# Designing a nanobody against an excisionase-family DNA-binding domain

A lone arginine sits in a loop of this binding site, beside short strands rich in alanine, valine and leucine. The target is an excisionase-family protein with a DNA-binding domain, from Paenibacillaceae, and the binder is a nanobody.

Target sequence: MSLSEKNLLTVKEARSELFDNAISEYKLYEMLRQGELPAVKVGAKYLLRRSSIIEWMAAQEQSALAGK

Starting nanobody: QVQLQESGGGLVQAGGSLRLSCAASERISSFYAMGWFRQGPGKEREFAAAILWGGSFTYYADSVKGRFTISRDNDKNTVYLQMNSLKPDDTAVYYCAALRITGVSIAENPNDYNYWGQGTQVTVSS

In silico complex, binder last:
């Protein structure tokens, strides 16, 4: 697959591309500091893998549905 | 069980070069990150370099930046560490490590890596 699209995203990129800007950067950083989202911290920077966040979102939805 | 096997260590004169290899028993693209760590005599294991999933991001400890280059070959399931301009202080056992993510992991922290190789000795003589 000859893609130039980014699979590792900054917090800003993830917010716009995966969360549709529905939550603030502040909230995303808070979630990251608390270990709620999968990411790798490199120095002071968080890098989020697109596929890992998508899987995480699906897992959150399934957990909510099972609770019903 | 993921297995990592380092090779390419040895004895080299200061100023010389070595290339380390780390062969993985699984596709290396399945890991969030792979890294090289080193442990010198009487020292704690320390971070040297990391390559993040897909190869789009590399990161280096300040002590090796500009001299070491991490790279990968997905077809061979192998990660490399090219070490140039070697110094006696680079003498250490070098370990390859791989990370599968379950939360937030710190690329520089050896305790966050799930799988480790056996290590390969690099000795840099003056």
């Amino acid at each position: 697959m000859s893609l130039s699209e980014k699979n590792l995203l900054t917090v800003k990129e993830a917010r716009s591309e995966l969360f549709d800007n529905a939550i603030s950067e502040y909230k995303l950083y808070e979630m990251l500091r608390q270990g709620e989202l999968p990411a790798v911290k490199v120095g002071a920077k968080y890098l989020l893998r697109r596929s890992s966040i998508i899987e995480w979102m699906a897992a959150q939805e399934q957990s909510a549905l099972a609770g019903k | 069980q993921v297995q990592l096997q380092e090779s390419g260590g040895g004895l080299v004169q200061a100023g010389g070069s070595l290339r380390l290899s780390c062969a993985a028993s699984e596709r290396i693209s399945s890991f969030y990150a792979m890294g090289w760590f080193r442990q010198g005599p009487g020292k704690e294991r320390e971070f040297a370099a990391a390559i993040l999933w897909g190869g789009s991001f590399t990161y280096y400890a300040d002590s090796v930046k500009g001299r070491f280059t991490i790279s990968r070959d997905n077809d061979k399931n192998t990660v490399y560490l090219q070490m140039n301009s070697l110094k006696p202080d680079d003498t250490a056992v070098y370990y390859c490590a791989a990370l599968r993510i379950t939360g937030v992991s710190i690329a520089e922290n050896p305790n966050d890596y799930n799988y480790w190789g056996q290590g390969t000795q690099v000795t840099v003589s003056s």

All structures are predictions, and every change in binding is a model's assessment of them, not a measurement. Numbering is sequential along each chain, not by an antibody scheme. Edits are always to the nanobody, and each mutant is built from and compared with the best design so far.

## 1. I101->V and Y113->W

Both edits are in CDR3, and the old residues have no known contacts because the starting nanobody cannot be placed reliably. Computed binding goes up, making this the best design so far. V101 rests against target P38 and A39, while W113 finds no consistent partner. The smaller valine may fit better here, though an indirect effect of W113 is possible.

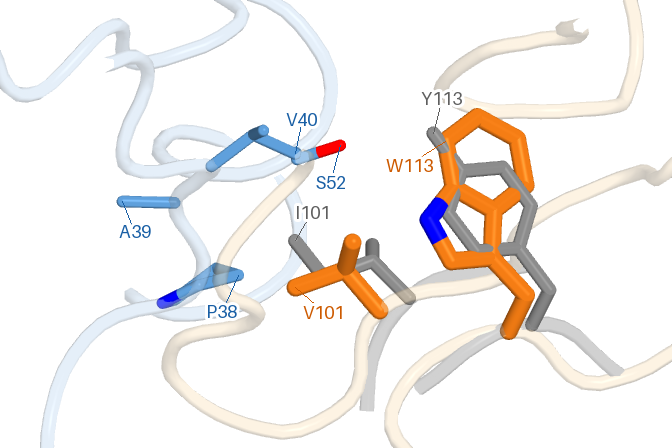
I101->V and Y113->W with target P38, A39 and V40, showing old side chains in gray, new ones in orange and target residues in blue. Each close-up shows one of several predicted models, with close polar atoms joined by dashes; a bond that most other predictions lack is treated as absent in the text.

## 2. F57->I and G103->E

F57 in CDR2 lies against target V42 and L47, and G103 in CDR3 hydrogen-bonds to target A39, backbone to backbone. Predicted affinity decreases sharply, and the mutant is dropped. It has no dependable pose. Losing the flat ring could be responsible, as could putting a charged side chain where the backbones meet.

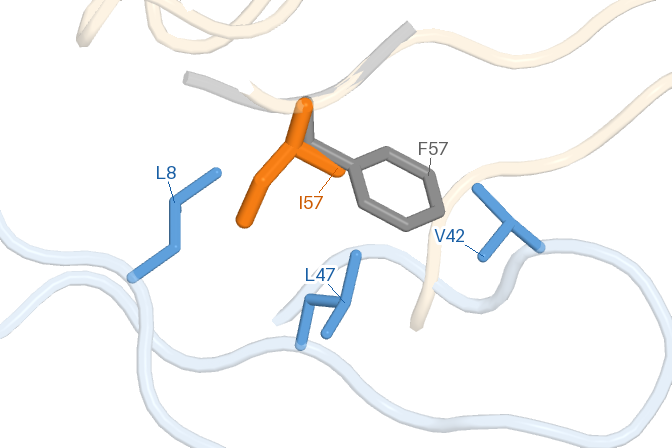
F57->I overlaid on the earlier design's pose, with target L8, V42 and L47.

## 3. Y32->V and A107->Y

The nanobody's Y32, in CDR1, contacts target A39, V40 and R49 and hydrogen-bonds to the backbone of L47 and R49. A107 in CDR3 pairs its backbone with target K41. Computed binding goes far down, so neither edit stays. The model cannot place this mutant. Valine lacks tyrosine's reach and hydroxyl, and a ring at 107 may crowd the strand.

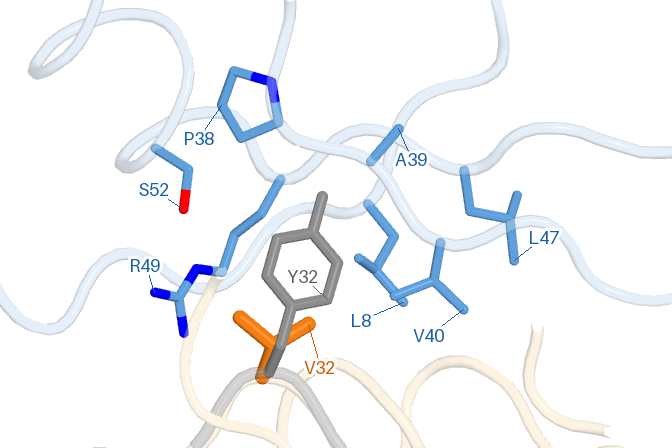
Y32->V overlaid on the earlier design's pose, with target A39, V40, L47 and R49.

## 4. W53->G, G54->A, F57->Y and I106->V

In CDR2, W53 leans on target N7, L8 and R49, G54 has no steady partner, and F57 covers target V42 and L47. I106 in CDR3 grazes target K41. Predicted affinity increases, and all four edits carry forward.

G53 only brushes target N7 and L8, A54 remains free, and Y57 and V106 keep their predecessors' contacts. Nanobody L52 loses target L47. The contacts do not explain the gain, but the tryptophan appears dispensable.

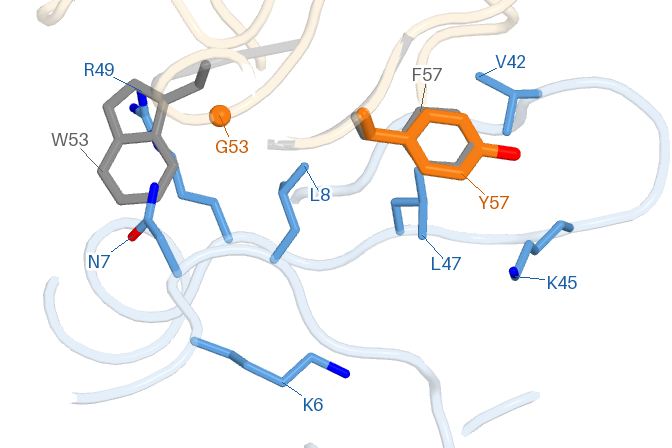
F57->Y and W53->G with target N7, L8, V42, L47 and R49.

## 5. L52->W, A54->G, V106->A and A107->I

In CDR2, L52 sits against target V40 and V42, while A54 has no regular contact. In CDR3, V106 skims target K41, and A107 bonds to its backbone and touches V42. The result is a large decrease in predicted affinity, and the mutant is discarded. No credible pose emerges. Positions 52 and 107 both adjoin target V42, so enlarging them together may overfill that space.

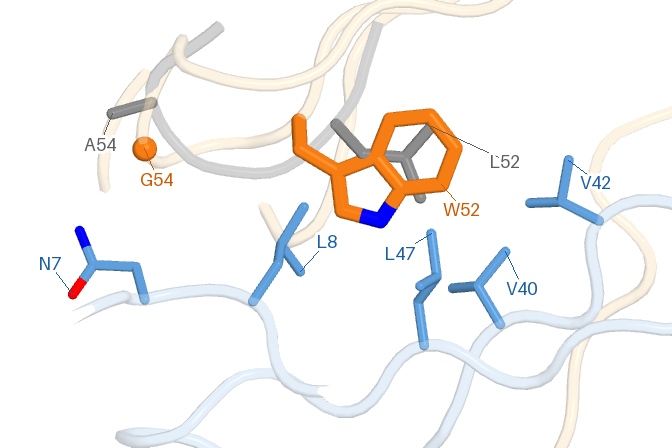
L52->W and A54->G with target N7, L8, V40, V42 and L47.

## 6. L52->I and A107->V

L52 again starts against target V40 and V42, and A107 against V42, with its backbone bonded to target K41. Computed binding goes up, and this becomes the best design so far.

I52 now meets target L8 and V40. V107 keeps the backbone bond and covers both target valines, while nanobody L99 loses V40. Valine favors strand geometry and may fill the space better than alanine, but the edits cannot be credited separately.

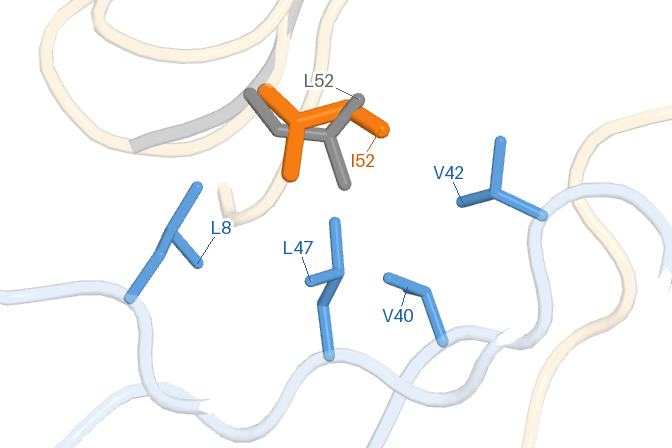
L52->I with target L8, V40, V42 and L47.

## 7. V106->P

V106 only grazes target K41, and lies between CDR3 residues that bond to the target's backbone. With this one edit, computed binding goes down steeply, so valine stays. The mutant has no reliable pose. Proline restricts the backbone and lacks an amide hydrogen, so it probably distorts the stretch that pairs with the target strand.

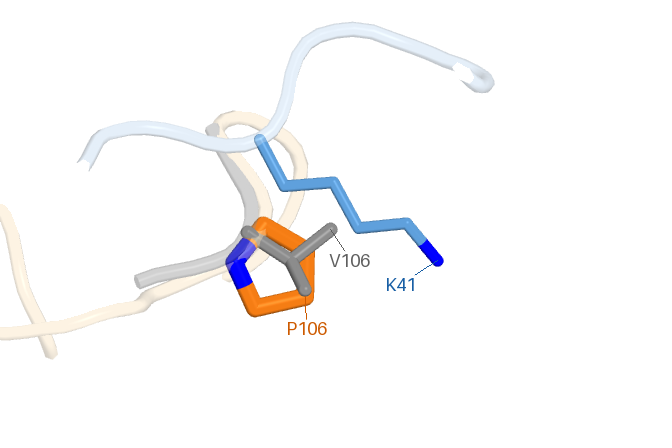
V106->P with target K41.

## 8. F31->I, I52->F, Y59->N and G103->L

F31 in CDR1 hydrogen-bonds through its backbone to target R49. In CDR2, I52 touches target L8 and V40, and Y59 touches V42. G103 pairs with the backbone of target A39. Predicted affinity decreases greatly, and nothing is kept. The placement becomes uncertain, with no clear culprit, although leucine, like glutamate earlier, may not fit where glycine does.

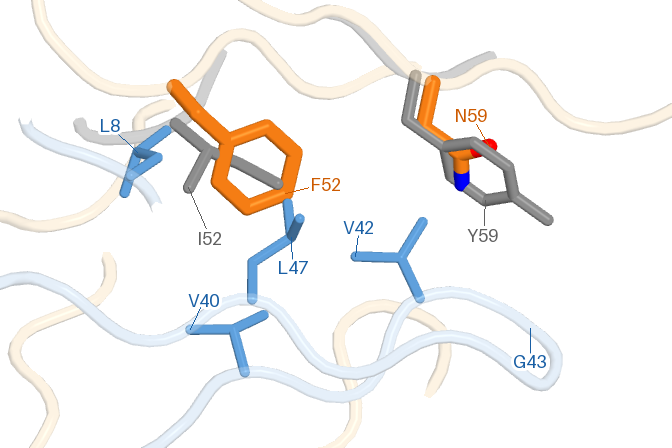
I52->F and Y59->N with target L8, V40, V42 and L47.

## 9. S29->N, Y59->Q, V101->H and V104->I

S29 in CDR1 brushes target R49, and Y59 rests on target V42. In CDR3, V101 meets target P38 and A39, while V104 nestles against target L32, G35 and Y46. Computed binding goes a long way down, and the mutant is set aside. It finds no trustworthy pose. More polar residues at 59 and 101 may suit their nonpolar partners poorly, or isoleucine may be too large at 104.

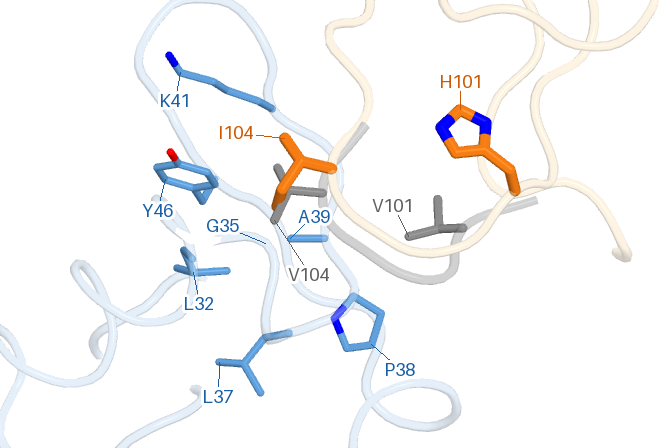
V104->I and V101->H with target L32, G35, P38, A39 and Y46.

## 10. G103->F and S105->I

Both CDR3 residues make backbone-to-backbone hydrogen bonds, G103 with target A39 and S105 with A39 and K41. A steep decrease in predicted affinity follows, and both edits are rejected. The model no longer settles on a pose. Bulky side chains may keep the backbones apart, or the loop may need a turn that glycine makes most easily.

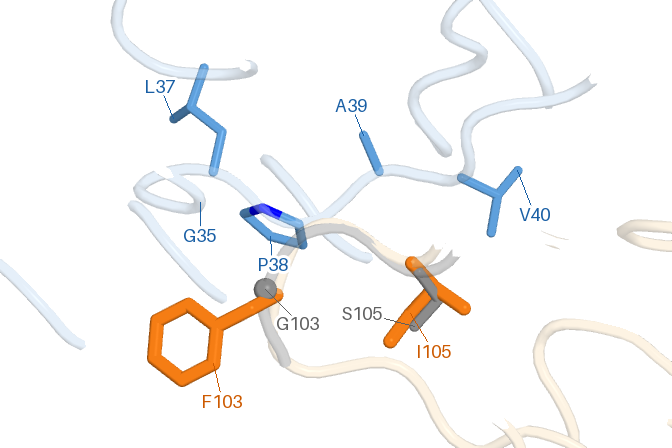
G103->F and S105->I with target G35, L37, P38, A39 and V40.

## 11. I52->F and Y57->F

I52 contacts target L8 and V40, and Y57 covers target V42 and L47. Computed binding goes down, leaving the best design so far unchanged.

F52 gives up target L8 and lies against V40, V42 and L47. F57 keeps the tyrosine's partners, and nanobody L99 regains target V40. The broader contact does not explain the decline, which could reflect the lost L8 contact or the missing hydroxyl.

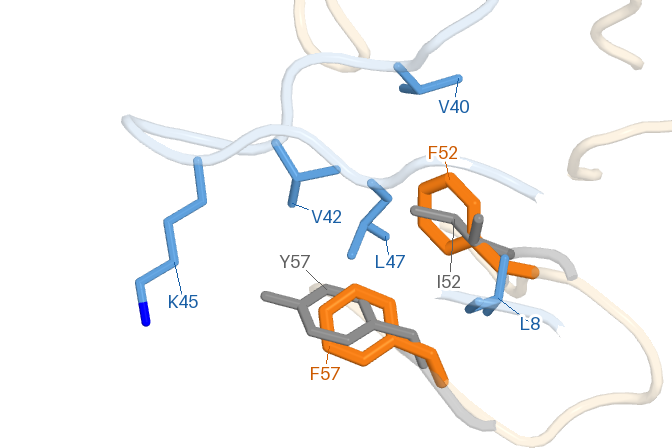
I52->F and Y57->F with target L8, V40, V42 and L47.

## 12. S105->V and V107->F

S105 pairs with the backbone of target A39 and K41. V107 also bonds to K41 and covers target V40 and V42. Predicted affinity decreases heavily, and the mutant goes no further. Its position on the target is unresolved. As with earlier mutants, a ring at 107 or a branched side chain at 105 may obstruct the strand pairing.

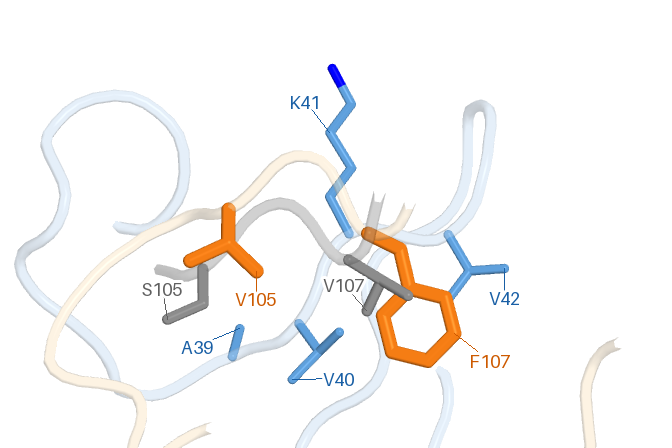
V107->F and S105->V with target A39, V40, K41 and V42.

## 13. S29->R and S105->N

S29 lightly touches target R49, and S105 bonds to the backbone of target A39 and K41. Here computed binding goes down, and both serines stay.

R29 still only brushes target R49, and N105 preserves the backbone bonds. Nanobody V106 settles against target K41, but F31 loses its hydrogen bond to R49. That loss, or repulsion between the arginines, may contribute.

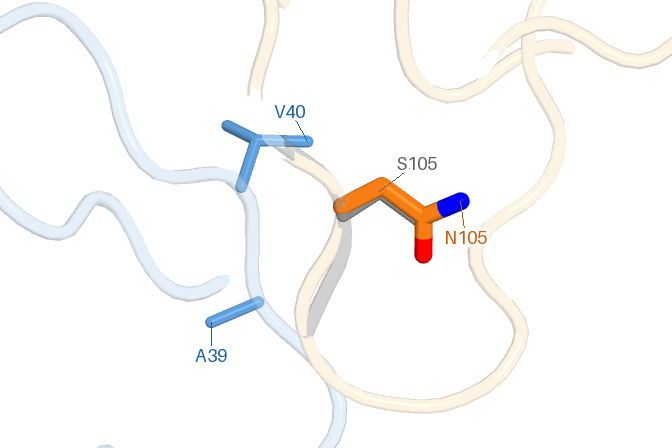
S105->N with target A39 and V40.

## 14. G53->M

G53 in CDR2 makes only a glancing contact with target L8. Predicted affinity increases, and the mutant takes over as the best design so far.

M53 itself has no consistent target contact. Its neighbor A54 now rests on target N7 and R49, while nanobody F31 loses its bond to R49 and I52 loses target V40. The benefit is probably indirect, with methionine favoring a loop shape that brings A54 to the surface.

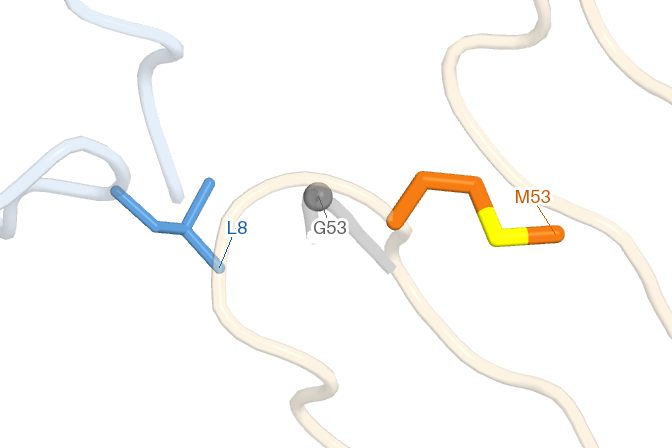
G53->M with target L8.

## 15. V101->I

V101 lies against target P38 and A39, and this edit restores the starting residue. On its own it makes computed binding go down, so valine is retained.

I101 also reaches target V40, and nanobody Y59 gains a hydrogen bond to the backbone of target G43. These additions do not account for the outcome, but the comparison supports the smaller side chain, as the first mutant suggested.

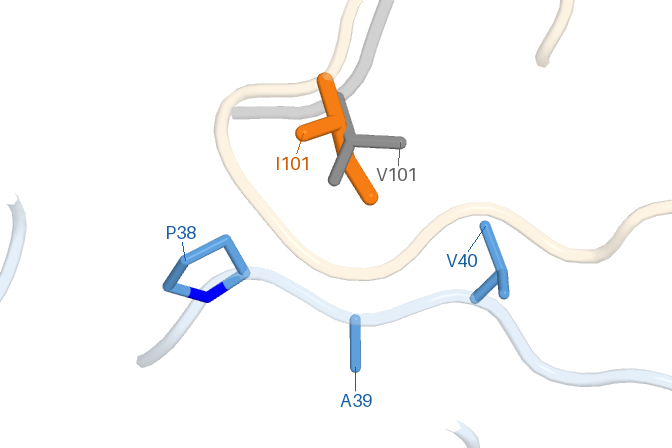
V101->I with target P38, A39 and V40.

## 16. Y32->F and A54->M

Nanobody Y32 contacts target A39, V40 and R49 and hydrogen-bonds to the R49 backbone. A54 sits against target N7 and R49. The decrease in predicted affinity is large, and the edits are abandoned. No convincing pose remains. Phenylalanine keeps the ring but lacks the hydroxyl, and methionine may overfill the space at 54. Either could disturb the fit around target R49.

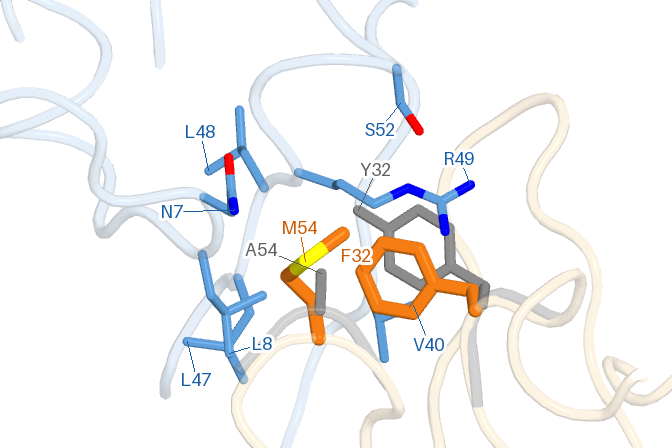
Y32->F and A54->M with target N7, V40, L47 and R49.

## 17. Y57->L and S105->G

Y57 now spans target L8 and L47, and S105 bonds to the backbone of target A39 and K41. Computed binding goes down markedly, and the mutant is not kept.

L57 touches only target L8. G105 keeps the backbone bonds, but nanobody V101 loses target A39 and V104 loses target G35. Leucine probably covers less surface than a ring, and glycine may loosen CDR3.

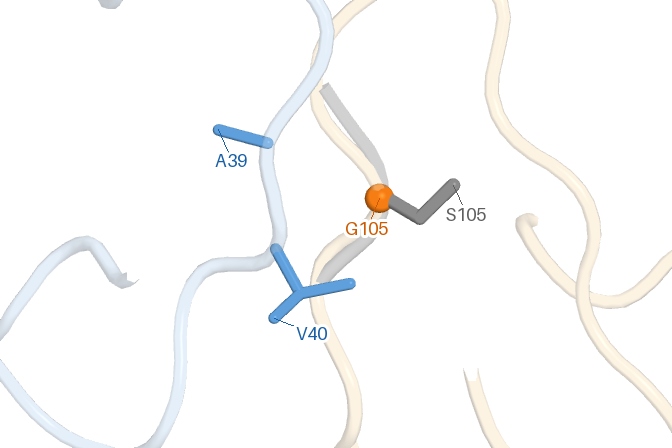
S105->G with target A39 and V40.

## The final design

The best design overall is mutant 14. Its predicted affinity is far higher than the start's, and its modelled interface is moderately confident. It carries L52->I, W53->M, G54->A, F57->Y, I101->V, I106->V, A107->V and Y113->W.

Final nanobody: QVQLQESGGGLVQAGGSLRLSCAASERISSFYAMGWFRQGPGKEREFAAAIIMAGSYTYYADSVKGRFTISRDNDKNTVYLQMNSLKPDDTAVYYCAALRVTGVSVVENPNDWNYWGQGTQVTVSS

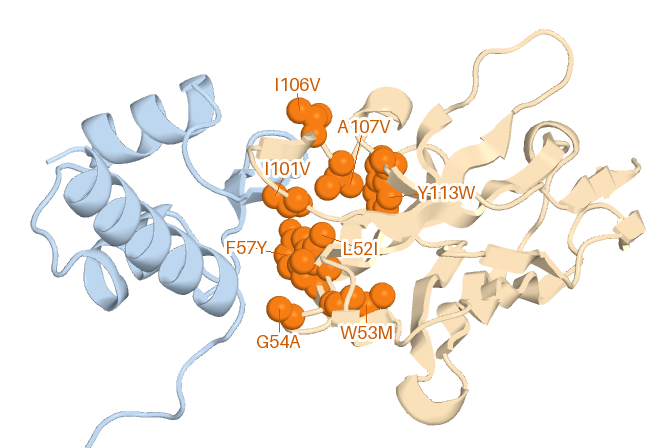
The whole final complex, with the target pale blue, the nanobody pale orange and side chains that differ from the start as orange spheres.

## What this target wants

The predictions favor a CDR3 that runs along the target's strand, with G103, S105 and V107 bonding to the backbone of target A39 and K41, and E108 to that of G43. Glycine at 103 and serine at 105 are preferred. Compact valines supply the nonpolar contact: V101 on target P38 and A39, V104 on target L32, G35 and Y46, and V107 on target V40 and V42.

Elsewhere, the model favors tyrosine at nanobody position 32, where it bonds to the backbone of target R49, and aromatic rings at 57 and 59, over target L8, L47 and V42. It prefers an aliphatic residue at 52 against target L8, and a small alanine at 54 against target N7 and R49, helped by methionine at 53.

Single edits argue against proline at 106, isoleucine at 101 and glycine at 53. Bulk at 103 or 105 and rings at 52 or 107 also look unfavorable, though they appear only alongside other edits. Added contacts alone do not ensure higher predicted affinity.